Binding FlgN with a small helical protein: a residue-by-residue account

The target was the flagellar biosynthesis protein FlgN from an unclassified Motiliproteus, possibly one domain of it: MSTTSKQFFQLVNEGCKQLSALCNLCEHEKEAIESHSVEQLQSTIKKKQTLLLKIAENIDARNQLLNAQGHTADEDGFNSFLETLPKDQAKAISNAWNKLAELLKNCASLNERNEKIVMRSRKSMDRLLNILQGHTTKTTLYNQTGAKGNYSAQNTLGKA
The binder was a minibinder of 83 residues, which began as: SPLRFFTPEDEGAGIALLRYQRIASRLAEEGPDLKREIRAKLEEAERSVAEAAESGGELSEEEIRERRELLASVREELDRIPI

Folding the sequences together gives this model.
């Protein structure tokens, strides 16, 4: 392989390793959520943050190689780059690229799953807080009428 | 976005990964305190209903039962929340 095609191939393979590790961290994240372990969740989130920064650096490095060779940093530029290579090199890079795309789809799916868990949990907490605030308001009204309560639910600075 | 993959679909995945990371980070930081606040309010509500039941005030036995059932369902749901 040329120096440029070898560098690109290595970056794609490293990207695959990074996305595979990210998929694993997404599974660890779900485990931490379901185990009710804030410490484990915070640790996994920090590891994901670090890995995402490394993935961003890998993407930037690949795009810079394409641009330096006169290709756009998009699918058209990638295909144009492959067309400049011997068939065996283009096939090796294309195969690694397909693996990278598959791993990205897997990470996105796992991340969406975890997002739904997190958002559902937040929505539940907001709902419970609203229910309890409504009940507290009713209890305050009873104290006002029965025990000569100190305030009512309507005794606020207007509607804030 | 620093996670710029090649196609619009891939770029959308990168943006979503970063967005979800921020949401998860906020829940991990704020969730335990919020859950603790909800539990404190639940306990206060339970005490208020118990006091109303003992005082023989304005609430009927049916109203007391309904409120206890509501608070029990809140407690069950709170205990099921991950985090």
All structures and all effects on binding described here were computed with a model, not measured in a laboratory.

The first mutant, F6Y/A13L/Y20I, changed one residue in the binder's N-terminal loop and two in its first helix. It was expected to be a weaker binder than the starting design, which stayed the reference. Phe6 had lain against Leu66, Ala73, Asp74, Phe78 and Trp97 of FlgN, whereas Tyr6 held no lasting contact. Leu13 still met the target's Leu104, and Ile20 kept Asn111 but lost Glu115. The whole binder also shifted, so the three replacements cannot be separated, though the loss of the aromatic contacts at position 6 probably contributed.

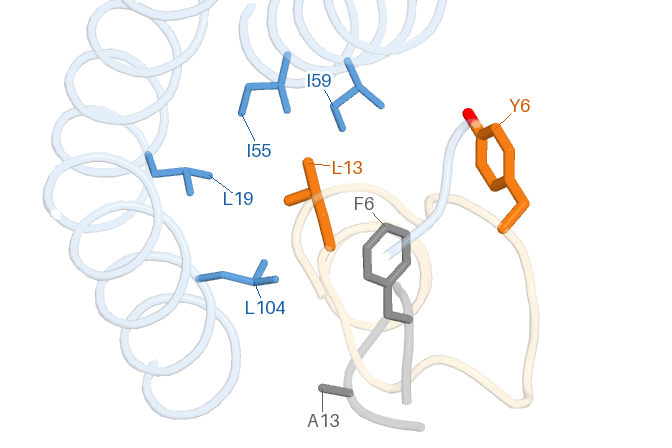
F6Y and A13L near FlgN Leu19, Ile55, Ile59 and Leu104, with the old side chains in gray, the new ones in orange and the target's residues in blue. Each close-up shows one of several predicted models, with close polar atoms joined by dashes; the text goes by what most predictions agree on, which may be fewer bonds.

The next mutant carried one replacement in the first helix, L17Y. It ranked worse than the reference, which was kept. Leu17 had touched Leu22 and Asn111 of FlgN; Tyr17 kept Asn111 and exchanged Leu22 for Leu52. The binder moved as a whole, and its Leu3 lost Ile55 and Ala56 of the target. A likely reason is size: the larger ring may not have fitted without displacing the binder.

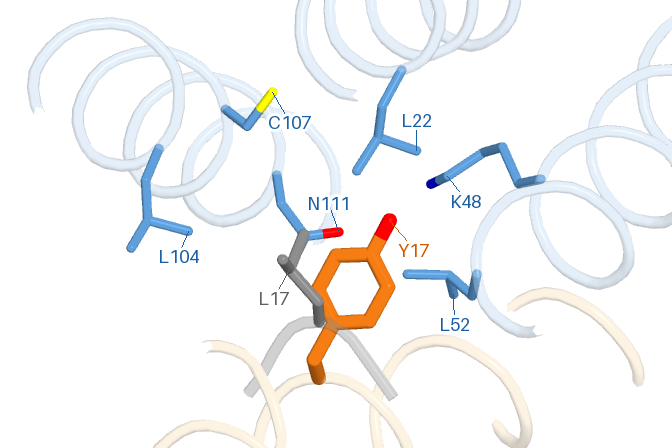
L17Y beside FlgN Leu22, Lys48, Leu52, Leu104, Cys107 and Asn111.

L3Y/L78M/I81E altered the N-terminal loop, the second helix and the C-terminal loop. This mutant, too, was predicted to bind more weakly, and the reference did not change. Tyr3 gave up FlgN Ile55 but gained a hydrogen bond to the backbone of Leu52. Met78 only grazed Leu128, where Leu78 had packed firmly. Glu81 kept its backbone hydrogen bond to His36 and added hydrogen bonds to Ser121 and Ser124. These polar gains evidently did not pay for the whole set of changes, perhaps because a charged side chain suits the neighborhood of Met125 poorly.

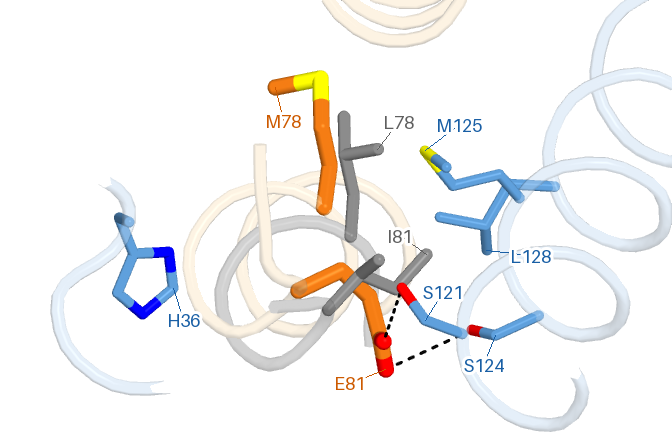
I81E and L78M near FlgN His36, Ser121, Ser124, Met125 and Leu128.

Position 17 was then changed again, this time by L17I. The mutant ranked better and became the new reference. Ile17 kept Asn111 of FlgN and exchanged Leu22 for Leu52, the same trade that Tyr17 had made, so the contact list alone does not explain the result. Unlike tyrosine, however, isoleucine is no larger than leucine, and the binder did not shift, which suggests that this spot favors a compact hydrophobic side chain.

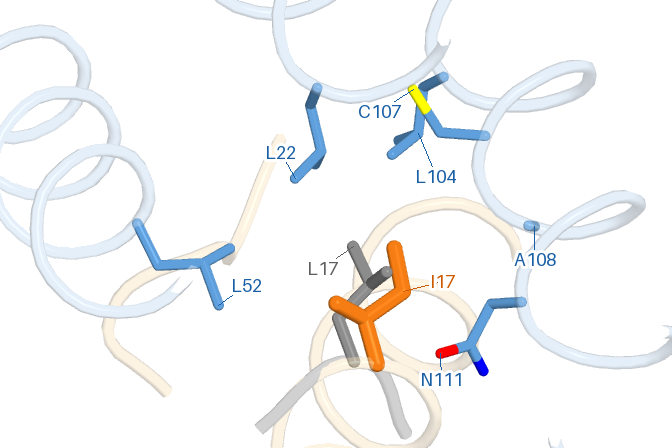
L17I beside FlgN Leu22, Leu52, Leu104, Cys107, Ala108 and Asn111.

L34V shortened a side chain further along the first helix. The mutant was expected to bind about as well as the reference, which stayed in place. Leu34 had packed against Arg122 and Met125 of FlgN; Val34 kept only Met125. Meanwhile the binder's Ile38 picked up Leu128, a gain that may have offset the loss.

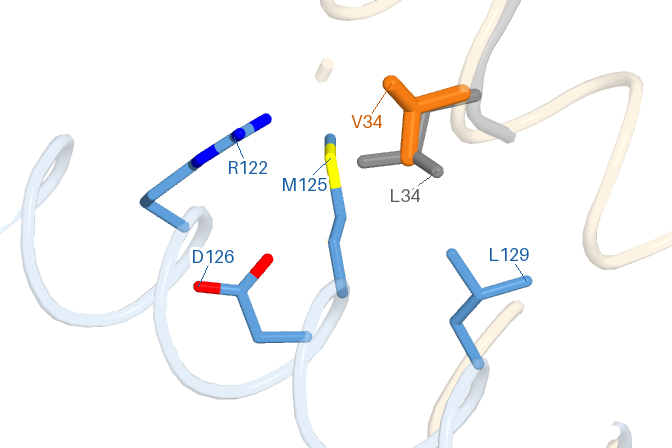
L34V near FlgN Arg122, Met125, Asp126 and Leu129.

I38H/E58W/L78F combined changes in the first helix, the loop between the helices and the second helix. It came out as a weaker binder in the predictions and was not carried forward. His38 still met Met125 and Leu129 of FlgN, Trp58 made new contacts with Asn143 and Gly146, and Phe78 spread from Leu128 to Met125, Leu129 and Leu132 as well. Yet the binder's Leu34 lost Met125, and its Lys41 lost Leu129 and Leu132. The bulkier Phe78 may have crowded out these neighbors, but the three replacements were not tested apart.

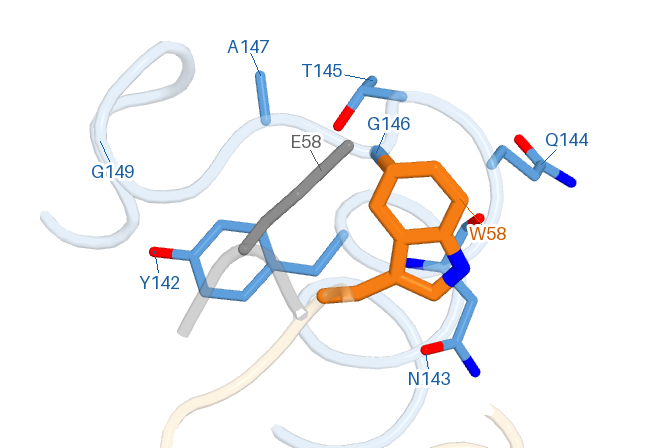
E58W near FlgN Tyr142, Asn143, Gln144, Thr145, Gly146, Ala147 and Gly149.

F6K returned to the N-terminal loop as a single replacement. It ranked far worse, and the reference stood. Phe6 had packed against Leu66, Ala73, Asp74, Glu75, Phe78 and Trp97 of FlgN; Lys6 merely brushed Asn63. The plain inference is that a charged, flexible chain cannot stand in for an aromatic ring on this largely hydrophobic patch, even with two acidic residues close by.

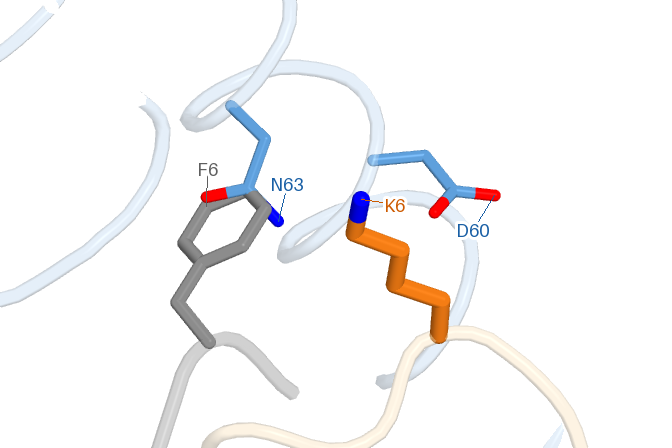
F6K near FlgN Asp60 and Asn63.

A16R placed a long, charged side chain in the first helix. Its predicted binding was essentially level with the reference, which was retained. Both Ala16 and Arg16 touched FlgN Asn111 only lightly. Elsewhere, the binder's Gln21 gained a contact with Lys48, while Ala28 lost its backbone hydrogen bond to Gln42. With so little contact at position 16 to begin with, there was probably little to win or lose.

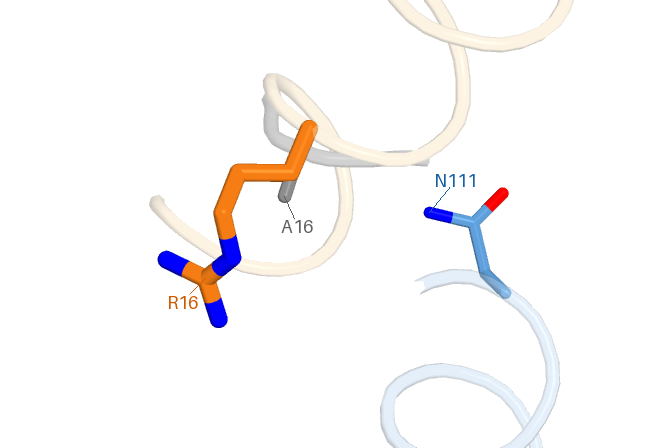
A16R beside FlgN Asn111.

A24E/A45V/E77M touched both helices. The mutant was expected to be a weaker binder, so the reference remained. Glu24 formed a salt bridge with Lys48 of FlgN but also sat near Glu29, which has the same charge. Val45 made only light contacts, as Ala45 had. Met77 kept Leu128 but lost the salt bridge that Glu77 had made with Arg127, a plausible part of the cost. Gln21 of the binder also lost its hydrogen bond to the backbone of Ile45.

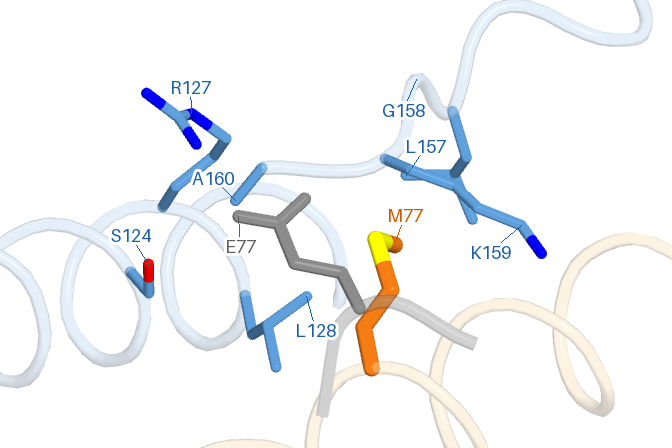
E77M near FlgN Ser124, Arg127, Leu128, Leu157, Gly158, Lys159 and Ala160.

R4W/A28H/L59Q changed the N-terminal loop, the first helix and the loop between the helices. It ranked about even with the reference and was not adopted. Arg4 had only grazed Ile59 of FlgN, while Trp4 packed against Leu52, Ile55, Ile59 and Leu104. His28 kept Leu41 and added Ile45, but the backbone hydrogen bond to Gln42 was lost. Position 59 had no lasting contact before or after. The binder's Leu3 also lost Ile55, and Ile81 its backbone hydrogen bond to His36, so gains and losses may have canceled.

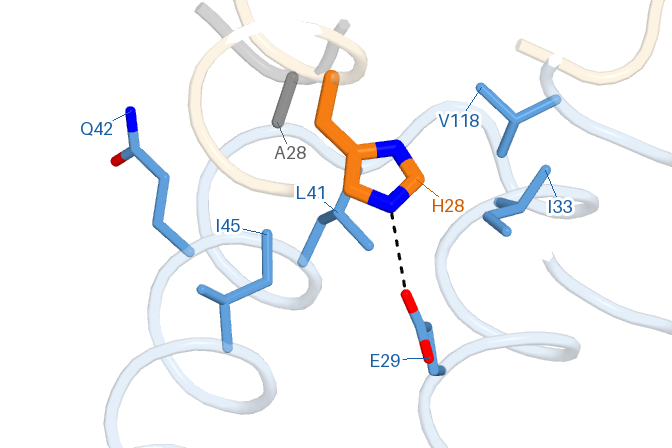
A28H near FlgN Glu29, Ile33, Leu41, Gln42, Ile45 and Val118.

P2N/A13E/I83W altered both ends of the binder and its first helix. The predictions ranked it worse, and the reference held. Asn2 made only a slight contact, now with Asp60 of FlgN. Glu13 kept Leu104 and added Ala108, and Trp83 gave up Ile33 but gained Leu41 and Met125. The binder shifted, and its Phe5 lost Ile59 and Leu104. An acidic side chain against Leu104 and Ala108 is a poor chemical match and may have contributed, though the effects remain entangled.

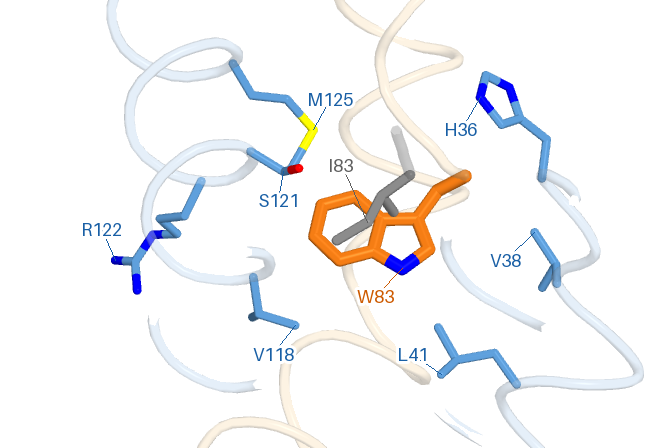
I83W near FlgN His36, Val38, Leu41, Val118, Ser121, Arg122 and Met125.

R4K/L27F/I81T combined changes in the N-terminal loop, the first helix and the C-terminal loop. This mutant was predicted to be a stronger binder and became the new reference. Lys4 touched FlgN lightly, as Arg4 had. Phe27 kept Val118, gave up Arg122 and reached Leu41, Ser121 and Met125. Thr81 kept Ser121 and Met125 but lost Ser124 and the backbone hydrogen bond to His36. The binder's Lys35 now formed a hydrogen bond with His36, and Pro82 a backbone hydrogen bond with Ser121. The broader hydrophobic contact of Phe27 is an attractive explanation, but no mutant isolated it.

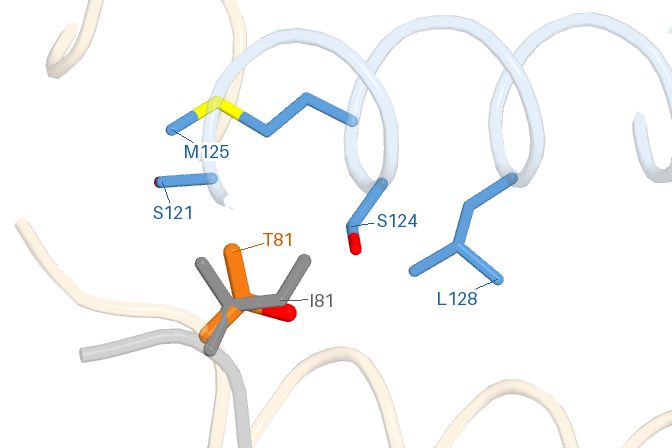
I81T near FlgN Ser121, Ser124, Met125 and Leu128.

E30F/E37L/E77P removed three acidic residues, two from the first helix and one from the second. It was expected to bind more weakly than the reference, which was kept. Glu30 had paired with Arg122 of FlgN, and Phe30 made no lasting contact; nor did Leu37, where Glu37 had only brushed Leu129. Pro77 kept Leu128 but lost the hydrogen bond to Ser124 and the salt bridge with Arg127. Losing two salt bridges at once probably hurt, though their shares are unknown.

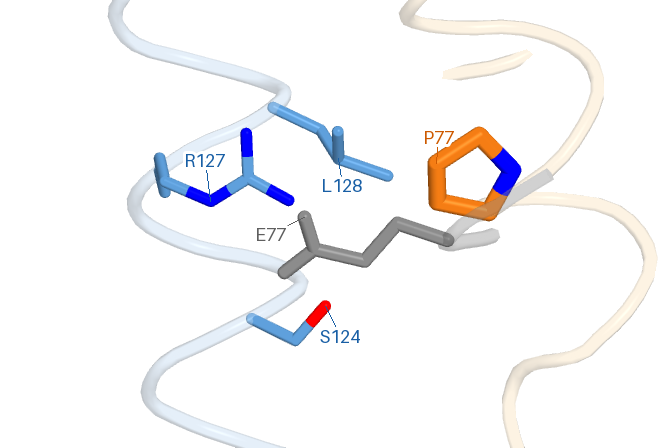
E77P near FlgN Ser124, Arg127 and Leu128.

A28I/L34Y/I83H changed two positions in the first helix and one in the C-terminal loop. The mutant ranked worse and was dropped. Ile28 kept Leu41 of FlgN and added Gln42 and Ile45. Tyr34 kept Arg122 and Met125, reached Leu129 and formed a hydrogen bond with Asp126. His83, by contrast, kept Val38 but lost Leu41, and the binder's Lys35 lost its hydrogen bond to His36. The more polar histidine may suit this hydrophobic spot less well than isoleucine, but the combination leaves that open.

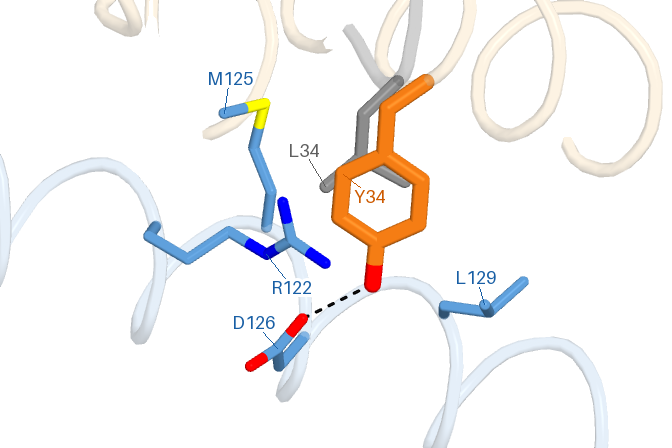
L34Y near FlgN Arg122, Met125, Asp126 and Leu129.

L78P tested proline alone in the second helix. It was predicted to be a weaker binder, and the reference was unchanged. Pro78 still packed against Leu128 of FlgN, so the direct contact does not account for the result. Farther away, the binder's Gln21 lost its hydrogen bond to the backbone of Ile45, Val74 lost Leu132 and Thr81 lost Met125. Proline fits poorly within a helix, and a disturbed helix is the likeliest cause.

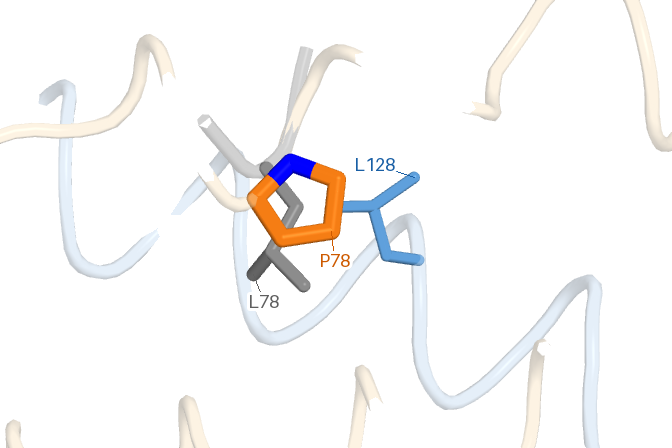
L78P beside FlgN Leu128.

K41Y/L78F/I83M changed one residue in each helix and one in the C-terminal loop. Its predicted binding matched that of the reference, which was retained. Tyr41 kept Leu129, Leu132 and Gln133 of FlgN. Phe78 only grazed Leu128, while Met83 kept Val38 and Leu41 and added His36 and Ser37. The weaker contact at 78 and the wider one at 83 may have balanced.

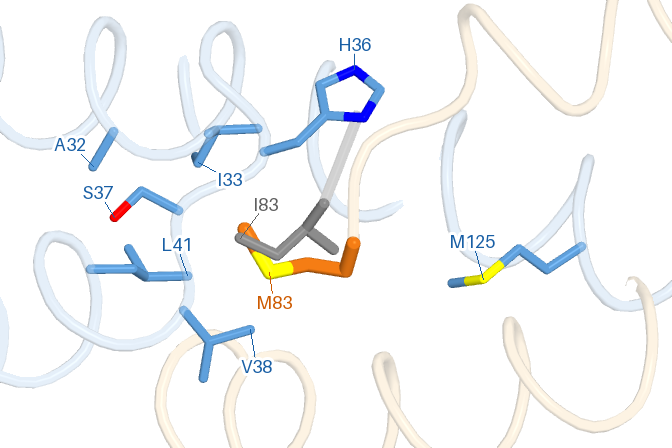
I83M near FlgN Ala32, Ile33, His36, Ser37, Val38, Leu41 and Met125.

The best design overall was therefore the R4K/L27F/I81T mutant, which also carried L17I. It was predicted to be a far stronger binder than the starting design: SPLKFFTPEDEGAGIAILRYQRIASRFAEEGPDLKREIRAKLEEAERSVAEAAESGGELSEEEIRERRELLASVREELDRTPI

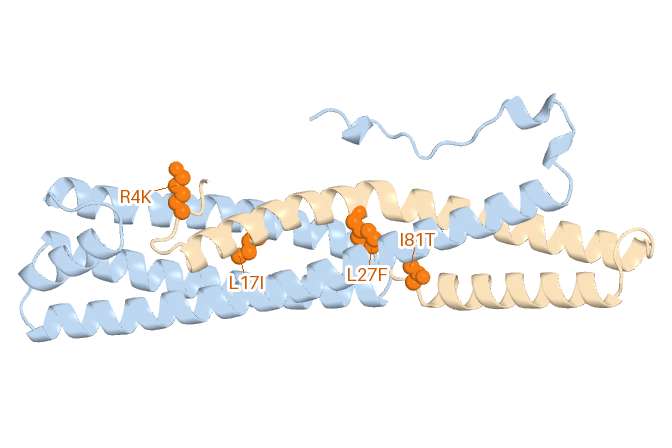
The whole final complex, with FlgN in pale blue, the binder in pale orange and the side chains that differ from the start as orange spheres.

Taken together, the predictions favor a binder that covers FlgN's hydrophobic helix surfaces and pairs its charges around the edges. Position 6 needs a phenylalanine for the patch around Leu66, Phe78 and Trp97: lysine alone was far worse there, and tyrosine appeared only in a weaker combination. Position 17, facing Leu52 and Asn111, favors isoleucine over leucine, and tyrosine should be avoided. Phenylalanine at 27 looks promising against Leu41, Val118 and Met125, although it was tested only alongside two other changes.

Glutamates at 30 and 77 are worth keeping as partners for Arg122 and Arg127, since every mutant that lost one of them ranked worse, always with other replacements present. Position 83 appears to want a hydrophobic side chain against Val38 and Leu41; methionine was tolerated in combination, while tryptophan and histidine occurred only in weaker mutants. Position 78 should not be proline, and the case for phenylalanine there is unsettled. Positions 16 and 34 are more forgiving, accepting arginine and valine respectively with little predicted change. More broadly, added contacts did not reliably bring stronger predicted binding, so a new side chain should be judged also by what it disturbs nearby.